The target is a helix-turn-helix transcriptional regulator from Actinomycetes: MPTQKALENTTTLSVAANEAAVMLGVSPRTLANWRTQGIGPAFVRVGQVHSRTLYRLDDLHAWLDANRVETADSKAVAR

Our starting design is a 73-residue minibinder: SFAYAEYELRQKGFSDEQIRKIIFLAEDSRGLMDAKEFAENIRKMPLFAKYSIDALQRAFEIVVEEARAAAQQ

Structure prediction before any mutation:
């Protein structure tokens, strides 16, 4: 049976900051500290008064990809 | 909605890019950190590294006060 990745992508685009923190394994406070330090995943601000911070799933994945640490097995030929 | 903060921050010498980021981050951070924490965090960005903690604290306070006033309407 074929998998429809495009349908999955159109289902969920972003998550709220608290949910993003859970997904990343950090506290919401840690994630807020990253935002104000200019580090961590890219985020989106939505609204004018009492604006909300959203994280696009694509941006969480990209940040995780960028912070991937290779190991000896992933980098080196055993020689 | 942040016209006052934009004007005040421009008068204090912040650029349009700096003002936009201060407004975004201060609004996002209120209720999660105080002005001193905000200033210490944002100063770690190269864009804000030249500013004193006091200047960045005041910038945070200006935005948060305007946001509070707007929410009470």
């Amino acid at each position: 049976m074929p998998t429809q990745k495009a349908l999955e992508n159109t289902t969920t685009l972003s998550v709220a900051a608290n949910e993003a923190a859970v997904m990343l394994g950090v506290s919401p406070r840690t994630l807020a500290n990253w935002r104000t330090q200019g580090i961590g995943p890219a985020f989106v601000r939505v609204g004018q008064v009492h604006s909300r911070t959203l994280y696009r799933l694509d941006d969480l994945h990209a940040w995780l990809d960028a912070n991937r640490v290779e190991t000896a097995d992933s980098k080196a030929v055993a020689r | 909605s942040f016209a006052y903060a934009e004007y005040e921050l421009r008068q204090k010498g912040f650029s349009d890019e700096q003002i936009r980021k201060i407004i975004f981050l201060a609004e996002d951070s209120r209720g999660l950190m105080d002005a001193k924490e905000f200033a210490e965090n944002i100063r770690k960005m190269p864009l804000f590294a030249k500013y004193s903690i006091d200047a960045l604290q005041r910038a945070f306070e200006i935005v948060v006060e305007e946001a509070r006033a707007a929410a009470q309407q």

Let's look at the site. A target helix presents Thr36, and the binder's Leu25, Met33, Phe38, Asn41 and Met45 gather around it. Nearby are three target arginines: Arg29 forms a salt bridge with the binder's Glu37, Arg35 forms another with its Asp28, and Arg45, on a strand, lies against its Phe24. All the structures and outcomes here are computed estimates, not measurements.

## Trial 1: Leu25 and Asp28

With asparagine in place of Leu25 and proline in place of Asp28, predicted affinity drops sharply. Leu25 had rested against the target's Arg35 and Thr36, while Asp28 bonded to its Arg35 and Thr53. The variant cannot be placed reliably. Lost charge, lost packing and a proline inside a helix could all contribute.

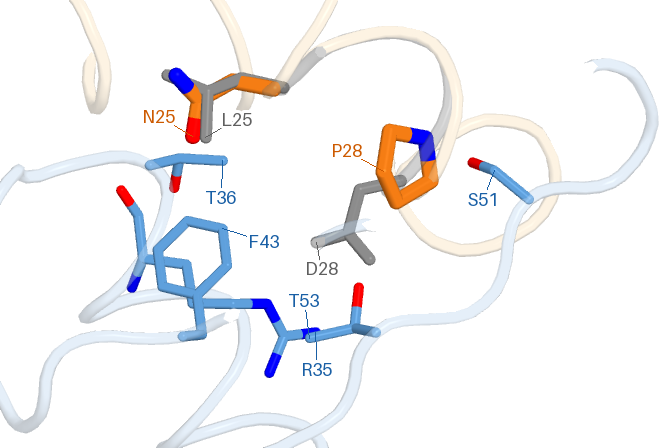
Asn25 and Pro28 overlaid on the earlier pose near target Arg35, Thr36 and Thr53, with old side chains gray, new ones orange and target residues blue. In every panel, a dashed line is a polar contact in that particular model; the text goes by what most predictions agree on, which may be fewer bonds.

## Trial 2: Phe24 and Asp28

Lysine in place of Phe24 and glutamate in place of Asp28: a far worse predicted binder. No dependable pose emerges. Lysine may repel the target's Arg45, where the ring had rested, and glutamate may be too long to reproduce aspartate's bonds.

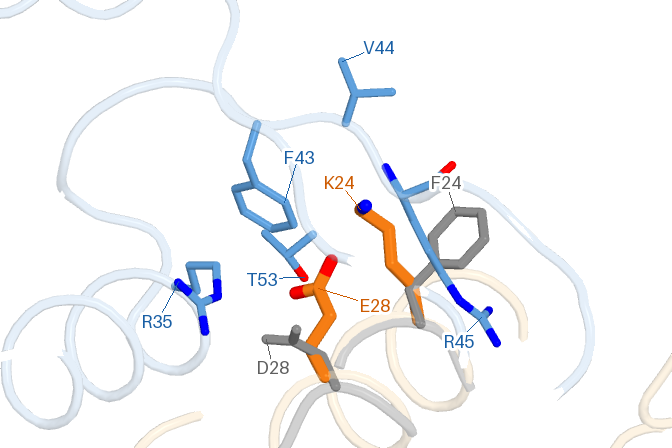
Lys24 and Glu28 overlaid on the earlier pose near target Arg35, Arg45 and Thr53.

## Trial 3: Asp28 and Met45

Computed affinity with tryptophan in place of both Asp28 and Met45 turns out much lower. Met45 had covered the target's Thr36, Gln37 and Gly38. The new arrangement is uncertain, but the acid is gone and two bulky rings may be hard to accommodate.

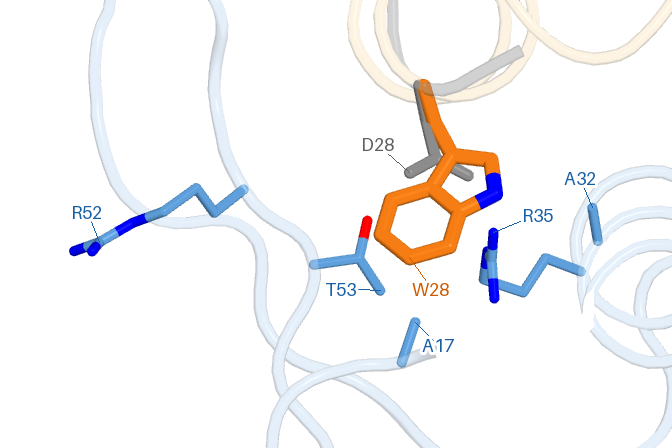
Trp28 overlaid on the earlier pose near target Arg35 and Thr53.

## Trial 4: Glu27 and Glu37

Alanine in place of Glu27, with arginine in place of Glu37, is strongly unfavorable for predicted binding. Glu27 only grazed the target's His50 and Ser51, whereas Glu37 paired with its Arg29. Repulsion between arginines is plausible, but with two changes and no reliable pose, we cannot assign blame.

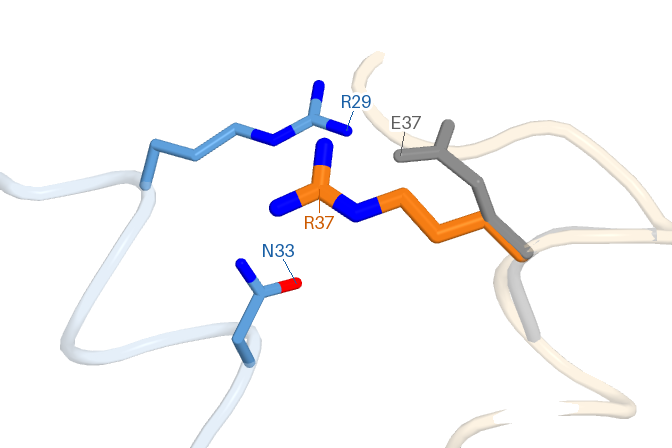
Arg37 overlaid on the earlier pose near target Arg29 and Asn33.

## Trial 5: Asp28

With threonine in place of Asp28, the binder is expected to hold the target far less tightly. This change alone leaves its placement uncertain. Threonine is neutral and cannot keep the salt bridge to the target's Arg35, which suggests that the carboxylate is an anchor.

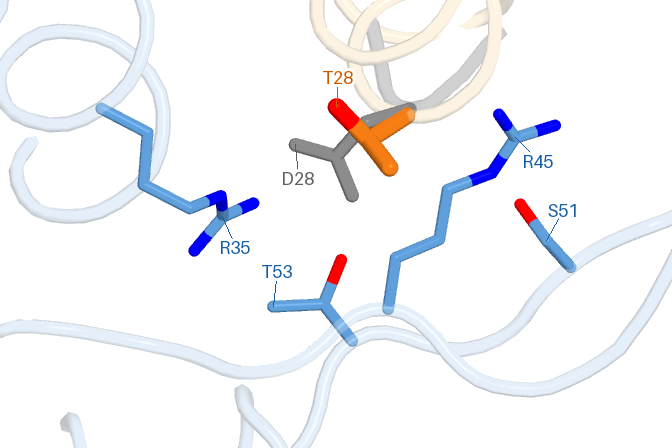
Thr28 overlaid on the earlier pose near target Arg35, Arg45 and Thr53.

## Trial 6: Phe2 and Phe24

With proline in place of Phe2 and asparagine in place of Phe24, the modelled interaction is essentially unaffected. Position 2 has no lasting contact either way, and Asn24 only brushes the target's Arg45. Asp28 gains a salt bridge to that arginine, while Leu32 loses a backbone hydrogen bond to the target's Arg29. These shifts may cancel, and we keep the starting design.

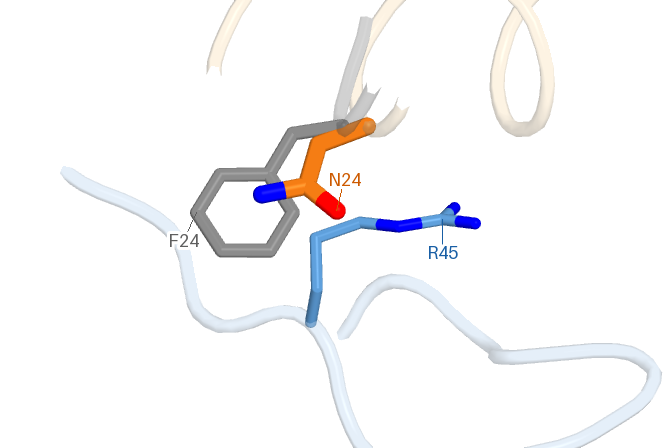
Asparagine in place of Phe24, beside target Arg45.

## Trial 7: Phe24 and Asp28

With tyrosine in place of Phe24 and glutamate in place of Asp28, predicted affinity goes down. Both changes are conservative, yet the pose becomes doubtful. Perhaps bonding to the target's Arg35 and Thr53 depends on aspartate's length, though tyrosine may share the blame.

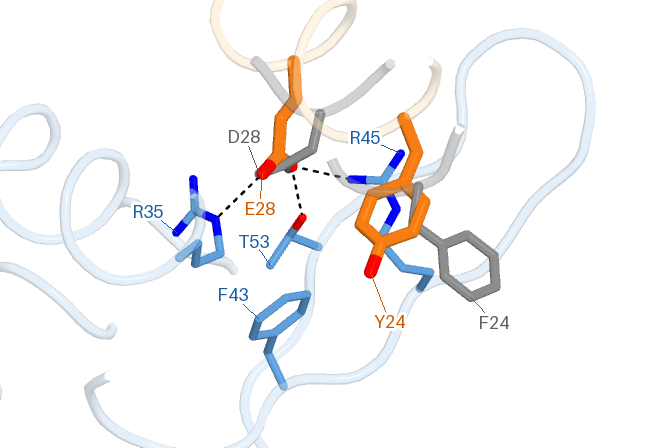
Tyr24 and Glu28 with target Arg35, Phe43, Arg45 and Thr53.

## Trial 8: Phe24 and Leu25

Tyrosine in place of Phe24 and glutamine in place of Leu25: a worse binder, by prediction. Both add polarity where nonpolar side chains had met the target's Arg45, Arg35 and Thr36. That may weaken packing, although we have no trustworthy pose to check.

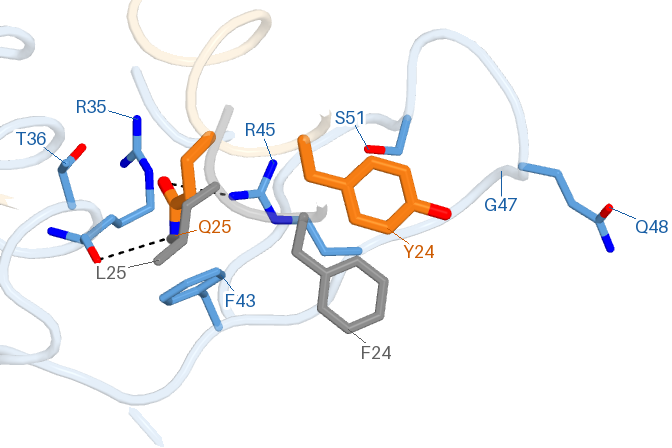
Tyr24 and Gln25 with target Arg35, Thr36 and Arg45.

## Trial 9: Phe24 and Leu25

Modelled affinity with aspartate in place of Phe24 and tryptophan in place of Leu25 turns out far lower. An acid near the target's Arg45 sounds attractive, but no convincing complex forms. Lost ring packing or crowding near the target's Thr36 could be responsible.

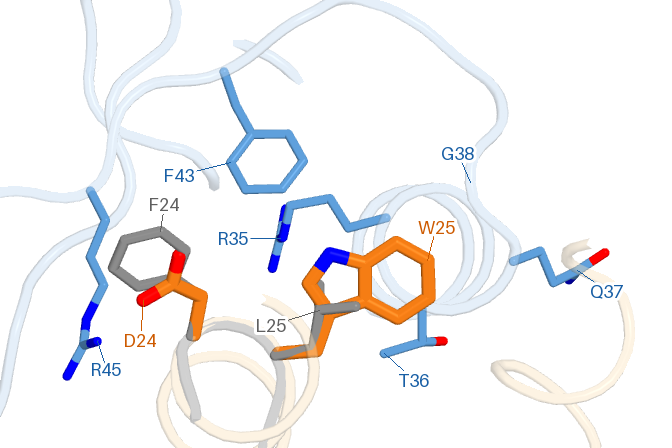
Asp24 and Trp25 overlaid on the earlier pose near target Arg35, Thr36 and Arg45.

## Trial 10: Glu27

Lysine in place of Glu27 is highly unfavorable for computed binding. Glutamate's faint contacts don't explain this, and lysine's cannot be determined. Reversing a charge near an arginine-rich surface may be costly even without close contact.

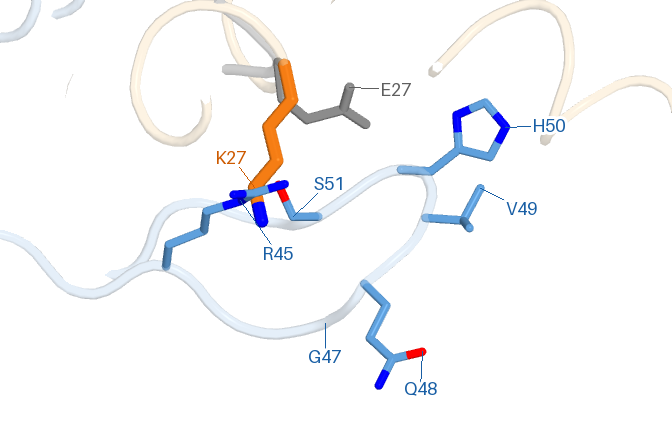
Lys27 overlaid on the earlier pose near target Arg45, His50 and Ser51.

## Trial 11: Phe24 and Leu32

With methionine in place of Phe24 and isoleucine in place of Leu32, the design is predicted to bind much more tightly. Flexible Met24 reaches the target's Phe43 as well as Arg45. Ile32 keeps the backbone hydrogen bond to the target's Arg29 and adds packing against its Ala32.

Elsewhere, Asp28 gains a salt bridge to target Arg45 and Asn41 a hydrogen bond to target Gln37, while Leu25 leaves target Arg35. A closer fit probably helps, though neither change can take sole credit. This becomes the best design so far.

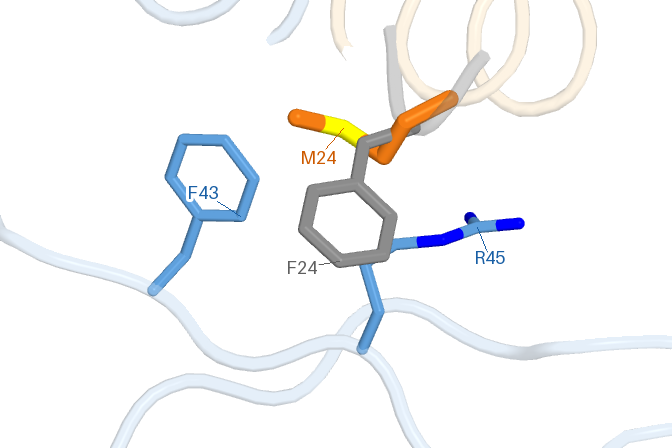
Methionine in place of Phe24, with target Phe43 and Arg45.

## Trial 12: Ser29

With valine in place of Ser29, the predicted interaction benefits. Serine's hydrogen bond to the target's Thr36 gives way to packing, and Ile32 loses its backbone bond to target Arg29. Threonine has a methyl group as well as a hydroxyl, so a nonpolar neighbor may suit it. We carry Val29 forward.

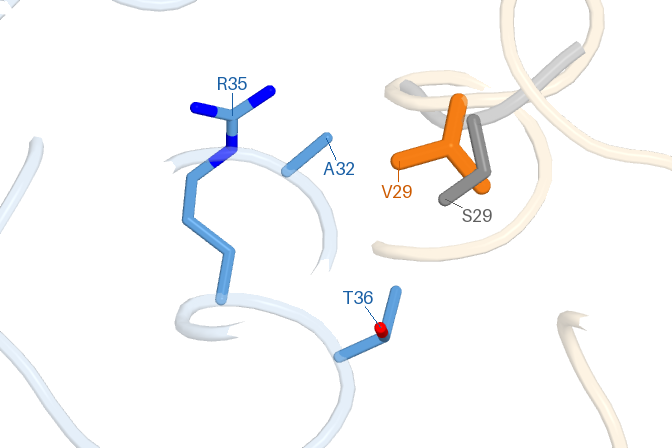
Valine in place of Ser29, with target Ala32, Arg35 and Thr36.

## Trial 13: Val29

With asparagine in place of Val29, computed affinity falls steeply. A hydrogen bond to target Thr36 returns, and Asn41 gains contact with target Asn33. But Ile32 loses its packing against target Ala32, Met33 its packing against target Thr36, and Glu27 a salt bridge it had acquired with target Arg45. The hydrogen bond seems a poor trade, so valine stays.

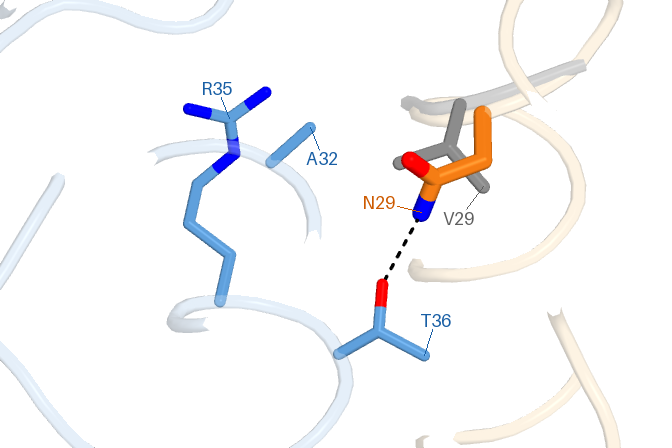
Asparagine in place of Val29, with target Ala32, Arg35 and Thr36.

## Trial 14: Glu27 and Met45

Aspartate in place of Glu27 and glutamine in place of Met45: a better predicted binder. The shorter acid keeps the salt bridge to target Arg45. Gln45 still lies against the target's Gln37 and Gly38, and now hydrogen-bonds to the backbone of its Thr36.

Ile32 regains its bond to target Arg29, while target Thr36 loses packing from Val29 and Met33 and a hydrogen bond from Asn41. Either change could drive the net gain, and both enter the best design so far.

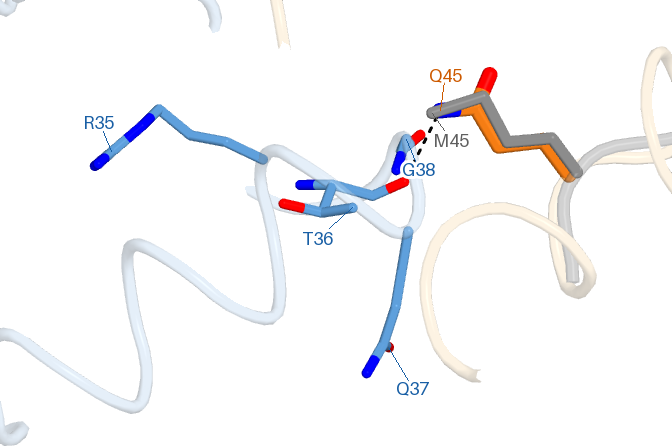
Glutamine in place of Met45, with target Thr36, Gln37 and Gly38.

## Trial 15: Asp28 and Ile42

Predicted affinity with glutamine in place of Asp28 and asparagine in place of Ile42 turns out much lower. The binder has no clear placement. Asp28 had bridged the target's Arg35 and Arg45, so losing its charge is the likelier cause, though Ile42, which only skimmed target Thr36, might support the fold.

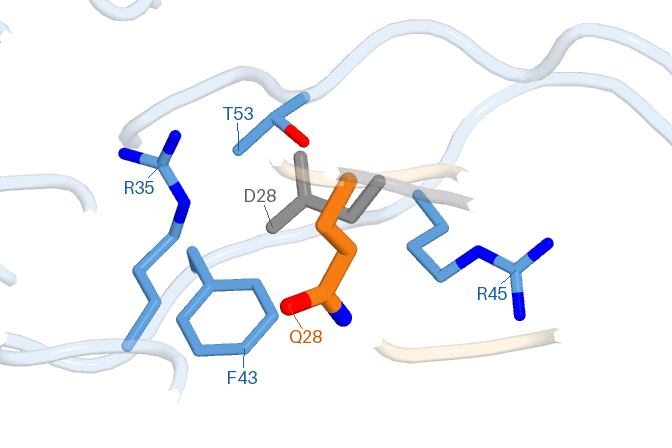
Glutamine in place of Asp28, with target Arg35, Arg45 and Thr53.

## Trial 16: Glu37 and Phe38

Lysine in place of Glu37, with tryptophan in place of Phe38, is very unfavorable for modelled binding. The pose is unresolved. Lysine may repel glutamate's former partner, target Arg29, and the larger ring may not fit against target Thr36.

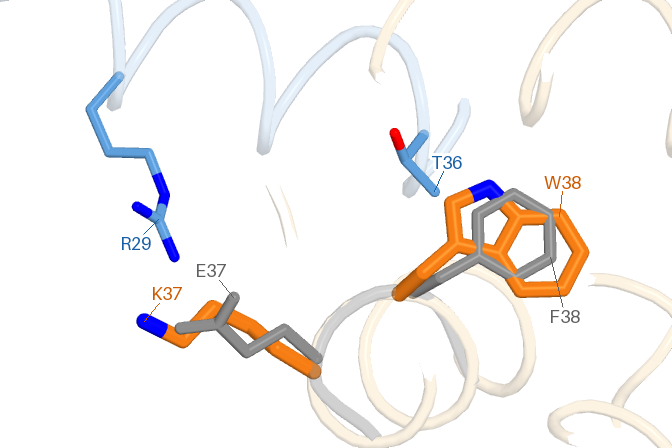
Lys37 and Trp38 overlaid on the earlier pose near target Arg29 and Thr36.

## Trial 17: Ile42

With leucine in place of Ile42, the variant is expected to bind about as tightly as the best design so far. Both similar side chains scarcely reach the target's Thr36, which probably explains the indifference. We keep isoleucine.

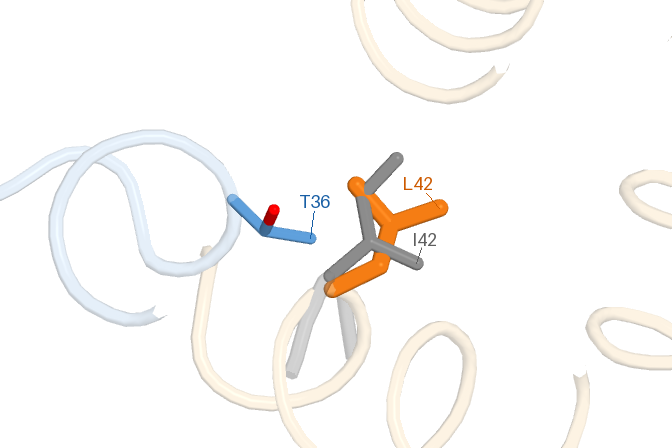
Leucine in place of Ile42, beside target Thr36.

## What the target wants

The overall best is the design from trial 14: SFAYAEYELRQKGFSDEQIRKIIMLADDVRGIMDAKEFAENIRKQPLFAKYSIDALQRAFEIVVEEARAAAQQ

It carries Met24, Asp27, Val29, Ile32 and Gln45. Its interface is modelled with confidence, and it is predicted to bind far better than the starting design.

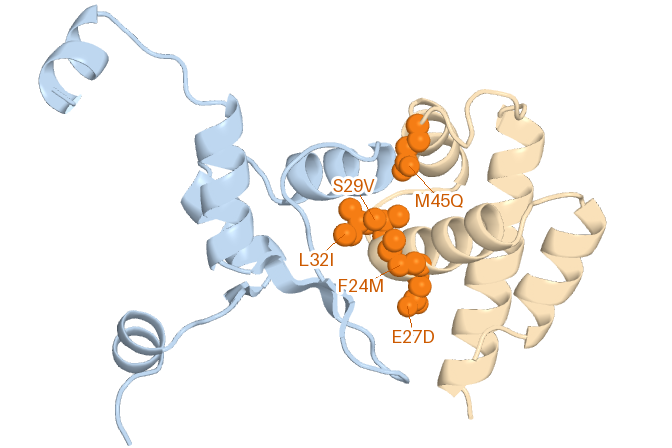
The final complex, with the target pale blue, the binder pale orange and side chains that differ from the start as orange spheres.

The predictions favor acids facing the target's arginines: Asp28 for Arg35 and Arg45, aspartate or glutamate at 27 for Arg45, and Glu37 for Arg29. Asp28 also hydrogen-bonds to target Thr53, and every variant replacing it fares worse, even those with glutamate.

They also favor moderately sized nonpolar side chains. Met24 against target Phe43 and Arg45 and Ile32 against target Ala32 help as a pair, and valine outperforms serine and asparagine at binder position 29. The binder's Leu25 and Phe38 cover target Thr36, while the amides of its Asn41 and Gln45 supply hydrogen bonds along that target helix.

Finally, the predictions argue against losing Asp28 or putting a positive charge at binder position 27. Less certainly, since the changes came in pairs, they also discourage a positive charge at 24 or 37, polar residues at 25, and tryptophan at 25, 38 or 45.